# Reading the interface between a minibinder and a molybdate-binding protein

The target, the substrate-binding protein of a molybdate ABC transporter from Bacillota: MNKRGTWARLGRGAVLLALAAALLTGCGGQGGPGGAAENRPAAVKPAPSGQPLFAYVGAGLKEPVTEIAAQYEAQTGVKIELTFNNSGALLSQAETAKKGDIYIPGGKPFVEAAQKKGIIENVVGPIAYHVPAIITPKGNPAGIRDVRDLTRPGLKLVLPDKEATAIGKNAFKTFEQLGITAAVEKNILATVETLPKVSAMIGMGQGDAGIAEYSSVSNQKDKLEVLEIDPAVNVIDEIPCASLTFSTQKEQAKDFLSFMQKEGPGVFKKFGFKVPQQ

The starting design, a 70-residue minibinder: MKTLEEILKKAVDLAIKLFLEDDFDNDYFYVHFEDDDGNKQKAKVRYRKKENEFVIDYDGDTYIFPYKRR

Folding the sequences together gives this model.
């Protein structure tokens, strides 16, 4: 006798509620005053009246931005099409295509580079902080305690690209300030073009340590361990959100920037990012 | 030569693992290694989704590894 099959078929209160909805047709919860009963969900979102927005998003920001985009669509009816890559590749893609509405890189220097190219319309932020951190396999089998330990001969390191990613760029600034760049480079097993690939390789047991975003282990604690880099030597960027000059939807893009500024930090915090106070 | 073949094979194995867990738009990375002269080298490993192939670019050459999927 398959109790689970029967259980699944019952379709919980949803099925019963559907039948109750039939019972409610004449009156139910809708027996209230005609005006209120016009139930405006109501402000029922019309079919999308505008084109989707297109956003170039740093791959390390994928989870919070995907949720923010969903929340924005739920409130406004405006879909946001997202593309994820390292921040430098996104800038090149936007500049070459001369298309798109929003740019959310891993750090202000990428927006500043885009501003010098004349392709930025508006900027808001900081939405959150983009914090370099050391990640290891769970249990930290190589015994990594701090960033200087990455110089230990024989380690196998997985690092993000030092020019294309905000985290990679800033981690190498820390290495340069500490005079350890050459020793760290000797230990490189692989360099990757996006931050999530660092976590993926380390989580698969490919490498003794890597550099990623502080939040990157928040949903992978069964495979990964995060070690903070001493704030005195760490180089931390602010995460911005920008609109693009070649957008054909400048008012909608500006509205999204306002939404991101208001609601974005809370969503980033939910995913383990460090965010501005208040 | 044999050392290069081992490196390329290891790079493809790593790329297969990444591809199975990776949902990113840009499917490439660099594998770093030491050549026979002791010099640090790197090879670009990429995946061509349409062709279902791993492609390695190294030292001006391109190596293609078809990936058999179900």
């Amino acid at each position: 006798m398959n109790k689970r099959g029967t259980w699944a078929r019952l379709g919980r209160g949803a099925v019963l509620l559907a039948l109750a909805a039939a019972l409610l047709t004449g009156c139910g919860g809708q027996g209230g005053p005609g005006g209120a009963a016009e139930n405006r969900p109501a402000a029922v979102k019309p079919a999308p009246s505008g084109q989707p927005l297109f956003a170039y998003v740093g791959a390390g920001l994928k989870e919070p931005v995907t949720e923010i985009a969903a929340q924005y669509e739920a409130q406004t009816g405006v879909k946001i099409e997202l593309t994820f890559n390292n921040s430098g590749a996104l800038l090149s893609q936007a500049e070459t295509a001369k298309k798109g509405d929003i740019y959310i890189p891993g750090g202000k220097p990428f927006v500043e580079a885009a501003q010098k190219k004349g392709i930025i319309e508006n900027v808001v932020g900081p939405i959150a902080y983009h914090v370099p951190a050391i990640i290891t396999p769970k249990g930290n089998p190589a015994g990594i305690r701090d960033v200087r330990d990455l110089t230990r001969p024989g380690l196998k390191l997985v690092l993000p690209d030092k020019e294309a990613t905000a985290i990679g760029k800033n981690a190498f600034k820390t290495f340069e300030q500490l005079g350890i760049t050459a020793a760290v480079e000797k230990n490189i097993l692989a360099t990757v073009e996006t931050l999530p690939k660092v976590s993926a390789m380390i989580g698969m047991g490919q490498g003794d340590a890597g550099i990623a975003e502080y939040s990157s282990v928040s949903n992978q604690k069964d495979k990964l361990e995060v070690l903070e880099i001493d704030p005195a030597v760490n180089v931390i960027d602010e995460i911005p959100c920008a609109s693009l000059t070649f957008s054909t939807q400048k008012e909608q893009a500006k509205d999204f920037l306002s939404f991101m500024q208001k609601e974005g930090p809370g969503v980033f915090k939910k995913f383990g990012f460090k965010v501005p106070q208040q | 030569m044999k050392t290069l073949e081992e490196i390329l094979k290891k790079a493809v194995d790593l790329a297969i693992k990444l591809f199975l867990e990776d949902d990113f738009d840009n499917d490439y990375f660099y594998v770093h290694f030491e050549d026979d002269d002791g010099n640090k080298q790197k090879a670009k490993v990429r995946y061509r989704k349409k062709e279902n192939e791993f492609v390695i670019d190294y030292d001006g050459d391109t190596y293609i590894f078809p990936y058999k999927r179900r």

At the outset, the binder's first strand pairs with the target backbone at L189 and T191. Its helix rests against target M201 and M204, and the loop between helix and strand reaches target P196 and K197. All structures and binding outcomes here come from computation, not measurement.

Each variant makes one or more replacements in the incumbent, the best design so far.

## The helix and the first strand

Binder L14 lies against target M201 and Q206. What does L14F do to this side of the helix?

Prediction: Computed binding is essentially unchanged, and the incumbent stays. The ring meets the same partners, while the pose shifts and binder N26 loses its hydrogen bonds to target N85 and K197. Extra hydrophobic bulk seems to be tolerated without adding anything.

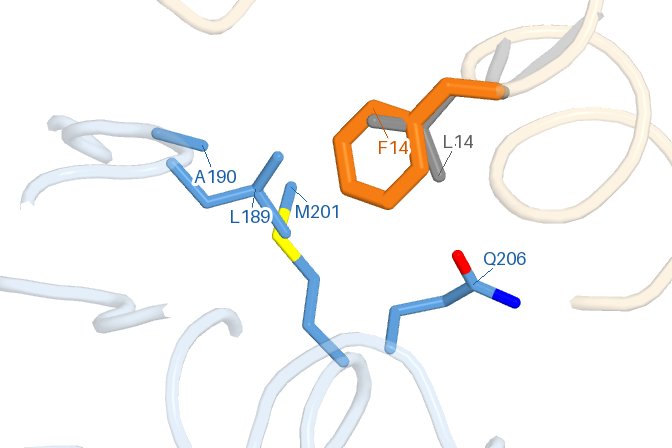
L14F near target L189, A190, M201 and Q206, with the old side chain gray, the new one orange and target residues blue. Here and below, any dashes link polar atoms that lie close in one sampled model; the discussion ignores those that don't recur across predictions.

Binder Y30, in the first strand, forms a backbone hydrogen bond with target T191. How does Y30T fare?

Prediction: The effect is neutral, so tyrosine remains. The pose moves, but threonine keeps the backbone bond. It is a good strand former, which may be why it can stand in for a much larger residue.

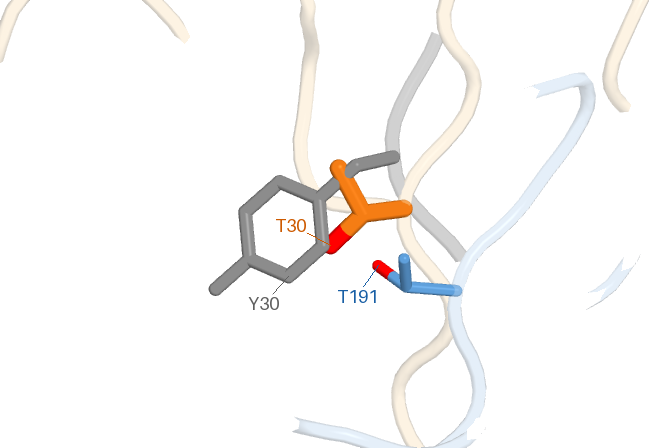
Y30T beside target T191.

Next door, binder F29 nestles against target V192 and M201. What follows from F29S?

Prediction: Computed binding goes down, and the replacement is dropped. The variant has no reliable placement on the target, so its contacts cannot be read. A small, polar serine probably cannot cover the hydrophobic surface that the ring buries.

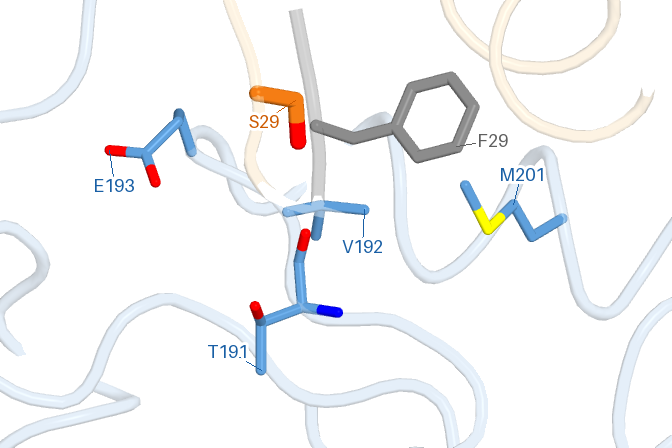
F29S laid onto the earlier pose, with target T191, V192, E193 and M201.

## Either side of the connecting loop

Binder D22 ends the helix and makes no consistent contact with the target. Does D22N matter?

Prediction: It brings a predicted gain, and this variant becomes the incumbent. In a shifted pose, the asparagine grazes target A200 and M204, and binder K10 no longer sits near the like charge of target K156. A neutral amide may suit that nonpolar patch better than a carboxylate, though such light contact leaves the reason uncertain.

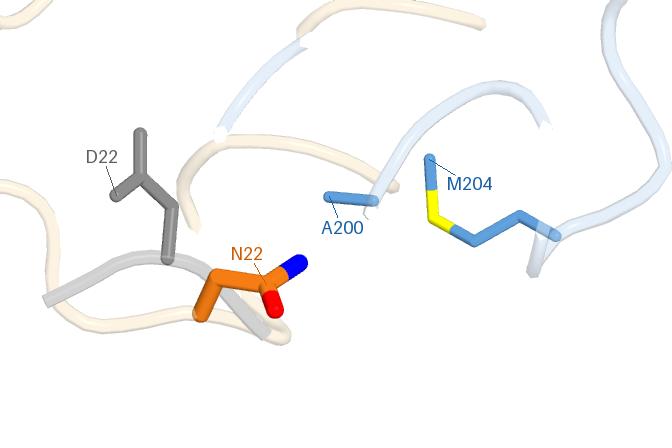
D22N with target A200 and M204.

Across the loop, binder D27 opens the first strand and just brushes target K197. What happens with D27G?

Prediction: Computed binding goes up sharply, and the replacement joins D22N in the incumbent. Glycine sits lightly against target E193, which now hydrogen-bonds to the backbone of binder Y28. Binder F19 reaches target K197 and binder K40 reaches target K186, although binder N26 loses hydrogen bonds and binder L14 leaves target M201. Removing an acid near target E193 may relieve repulsion, and glycine's flexibility may help the strand settle.

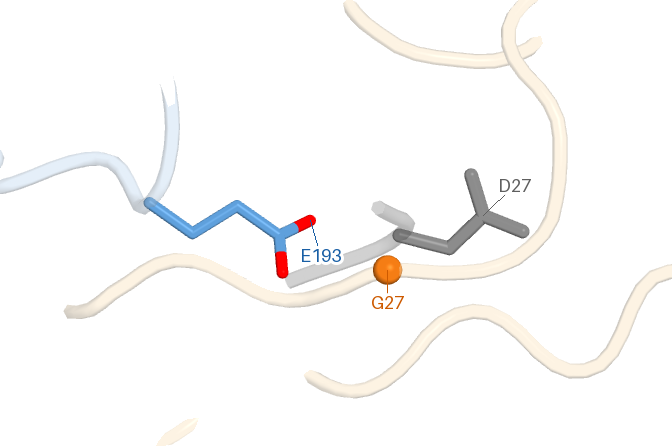
D27G next to target E193.

## The wider sheet and the target's N-terminal segment

Binder D57, in the third strand, has no regular partner on the target. What comes of lengthening it with D57E?

Prediction: Computed binding holds level, and the incumbent stands. Glutamate finds no lasting partner either. Elsewhere, binder T62 meets target L10 and binder I64 pairs its backbone with target A8, so added contacts need not bring a predicted gain.

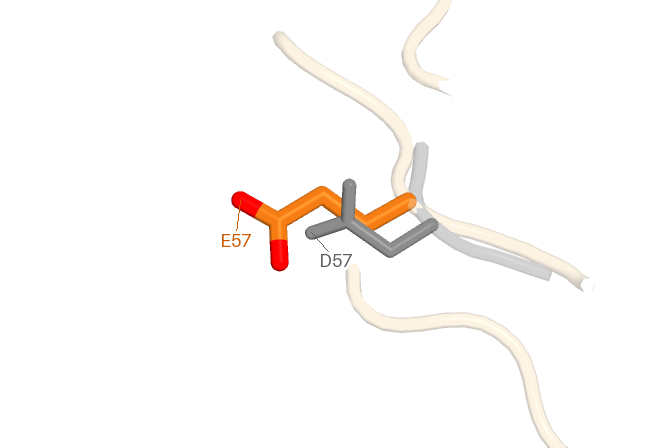
D57E, with no target residue close enough to draw.

In the incumbent, V12 on the binder's helix touches target W7. How does V12I compare?

Prediction: There is no appreciable change, and valine stays. The pose shifts, leaving isoleucine without a consistent target contact despite its extra carbon. This particular contact with the tryptophan may contribute little.

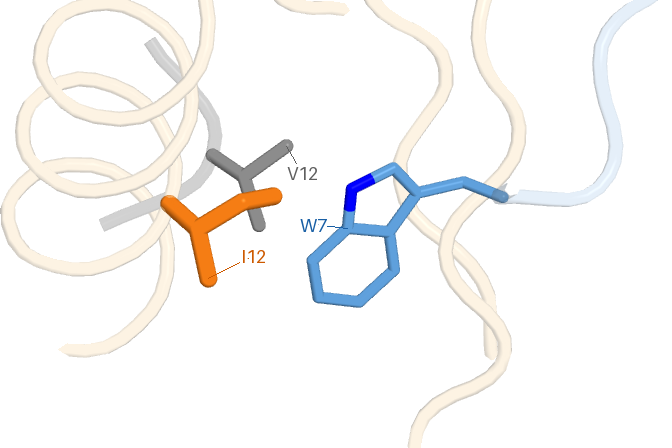
V12I and target W7.

Binder K40, in the second strand, leans on target K186 and hydrogen-bonds to the target backbone at K186 and I188. Binder P66, in the fourth, skims target L16 and L19. What does K40L+P66Q do?

Prediction: The predicted effect is positive, and both replacements enter the incumbent. Leucine lies against target E185 and K186, while glutamine pairs its backbone with target T6. Binder I64 also bonds to the backbone of target A8, and binder F65 meets target R4.

Proline lacks a backbone NH, so replacing it plausibly helps strand pairing. Leucine, meanwhile, removes a positive charge beside a target lysine. Neither replacement is tested alone, so the credit cannot be assigned.

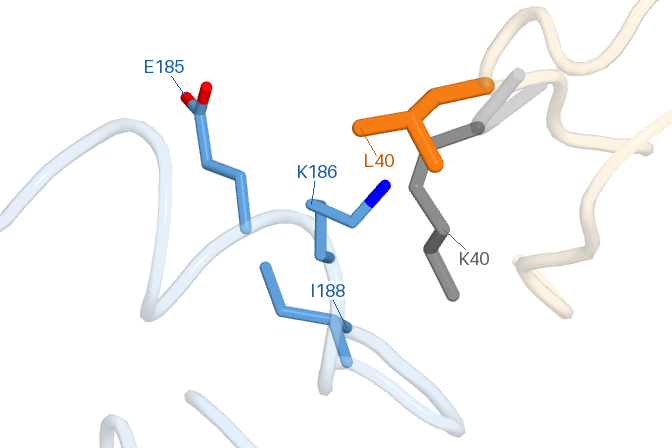
K40L among target E185, K186 and I188.

## The tail and the third strand

Binder R70 ends the chain with no persistent target contact. Does removing its charge through R70N register?

Prediction: Computed binding stays about where it is, and arginine is retained. Asparagine is equally unengaged, as might be expected of a loose terminus.

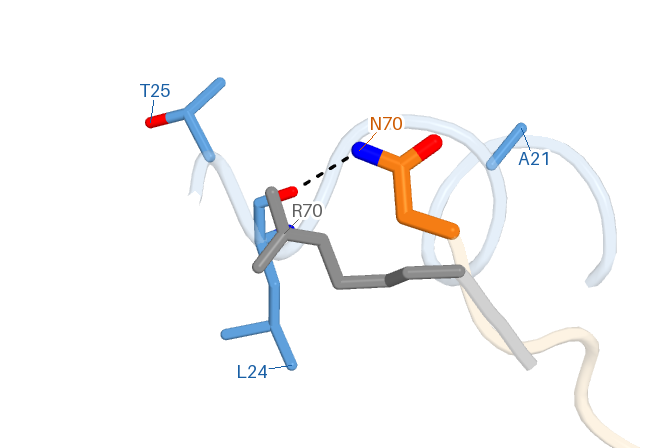
R70N with target A21, L24 and T25.

Binder D57 still lacks a regular target partner. What does D57E do now that K40L+P66Q is in place?

Prediction: Again there is neither gain nor loss, and the incumbent is kept. The longer acid makes no stable contact, suggesting that this position lies outside the working interface.

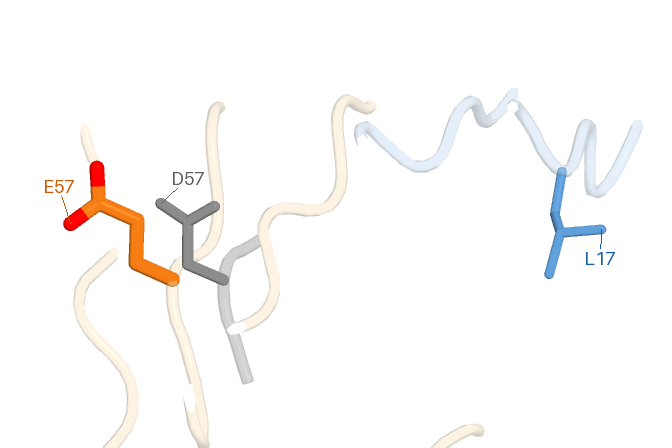
D57E with target L17.

## The loop and the paired strands

Binder N26, in the loop, lightly touches target Q30, E193 and K197, while binder Y30 holds its backbone bond to target T191. What is the effect of N26T+Y30W?

Prediction: The pair gives a large predicted loss and is discarded. Tryptophan preserves the backbone bond, and the threonine backbone bonds to target K197. As the pose shifts, binder Y28 gains a hydrogen bond to target D161, but binder L14 leaves target Q206 and binder K17 leaves target M204 and Q206. The bulky indole or the branched loop residue might unsettle the helix's seating; this variant cannot separate the two.

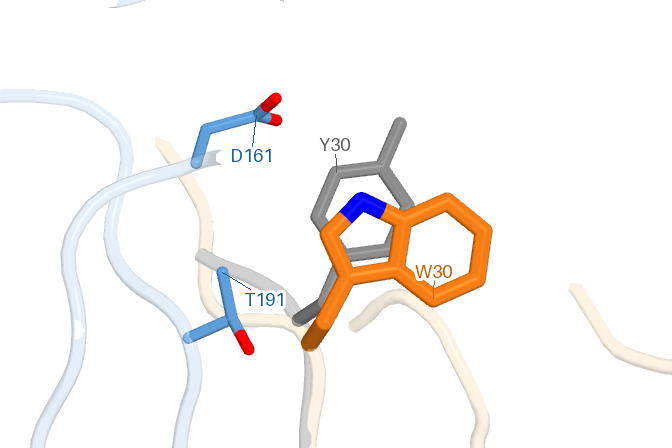
Y30W near target D161 and T191.

Binder F24 projects from the loop onto target P196, K197 and A200. What does the added hydroxyl of F24Y change?

Prediction: Computed binding is much the same, so phenylalanine stays. Of those partners, tyrosine keeps only target K197. Binder F19 loses that lysine, while binder E21 picks up target L24. The loop appears to accept either ring.

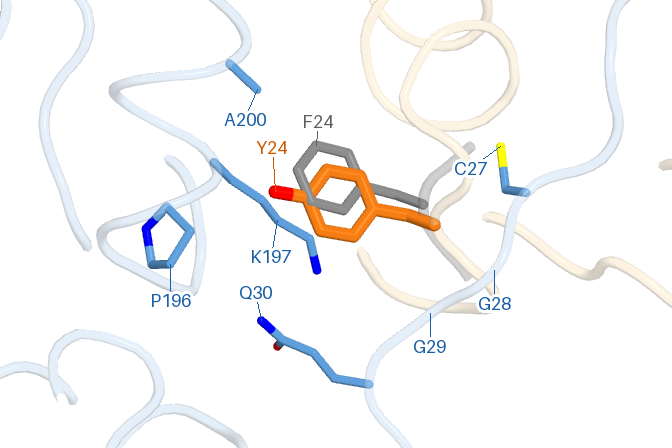
F24Y with target Q30, P196, K197 and A200 among its neighbours.

Binder L18 presses from the helix against target K197 and M201, and binder F65 stretches along target R4, G5, T6 and W7. How does L18I+F65S fare?

Prediction: The predicted effect is negative, and neither replacement is kept. Isoleucine retains leucine's partners. Serine instead hydrogen-bonds to the backbone of target L17, and binder Q66 loses its pairing with target T6. The contacts point toward the missing aromatic ring as the cause, but a cost from isoleucine, a poorer helix former, cannot be excluded.

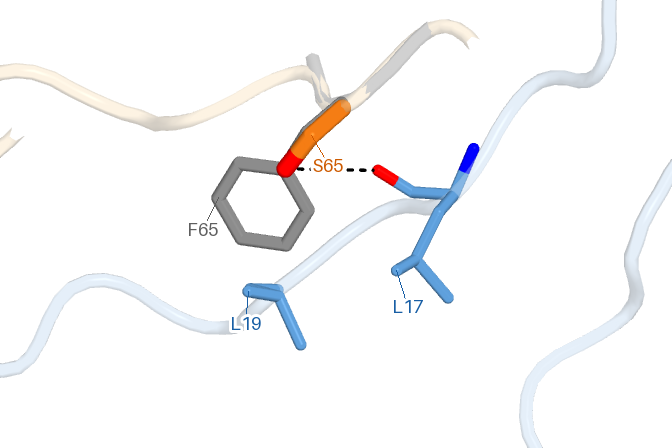
F65S with target L17 and L19.

Binder Y30 still meets target T191 backbone to backbone. What does Y30L do on its own?

Prediction: Computed binding goes down steeply, and tyrosine stays. No dependable bound arrangement emerges, and a backbone contact alone does not explain why. Tyrosine and the tolerated threonine both carry a hydroxyl and favor strands. Leucine is a weaker strand former, and both it and tryptophan lack the hydroxyl, so polarity and strand preference may matter more than size.

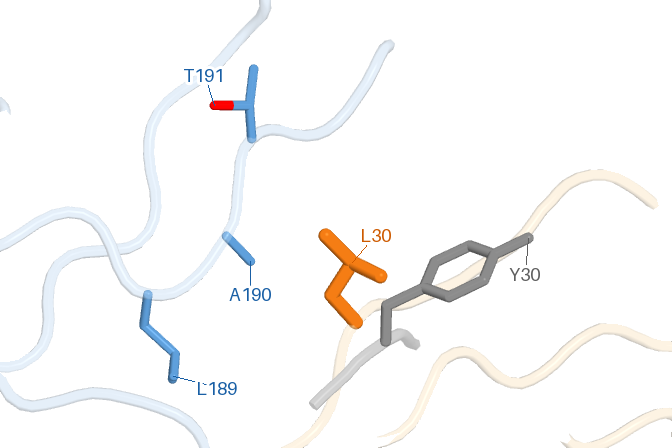
Y30L alongside target L189, A190 and T191.

## The whole interface

The best design carries D22N+D27G+K40L+P66Q. It shows a large predicted gain over the start, and its interface is modelled with confidence.

Its sequence: MKTLEEILKKAVDLAIKLFLENDFDNGYFYVHFEDDDGNLQKAKVRYRKKENEFVIDYDGDTYIFQYKRR

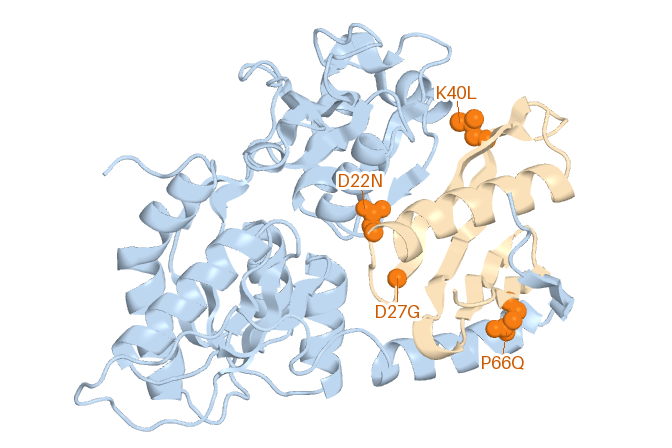
The final complex, with the target pale blue, the binder pale orange and side chains that differ from the start as orange spheres.

The predictions favor a binder that pairs with two target strands. Binder Y30 and H32 bond to the backbone of target T191 and L189, while binder T62, I64, Q66 and K68 pair with target L10, A8, T6 and R4. Hydrophobic side chains surround these pairings: binder F29 on target V192, binder F65 along target R4 to W7, and binder L14 and L18 on target M201.

On the binder, the predictions favor a neutral amide at 22, glycine at 27, and tyrosine or threonine at 30, along with leucine at 40 and glutamine at 66 as a pair. Either phenylalanine or tyrosine serves at 24, and the replacements tried at 12, 14, 57 and 70 make little computed difference. To preserve predicted binding, keep the ring at 29 rather than serine, avoid leucine at 30, and steer clear of the combinations N26T+Y30W and L18I+F65S.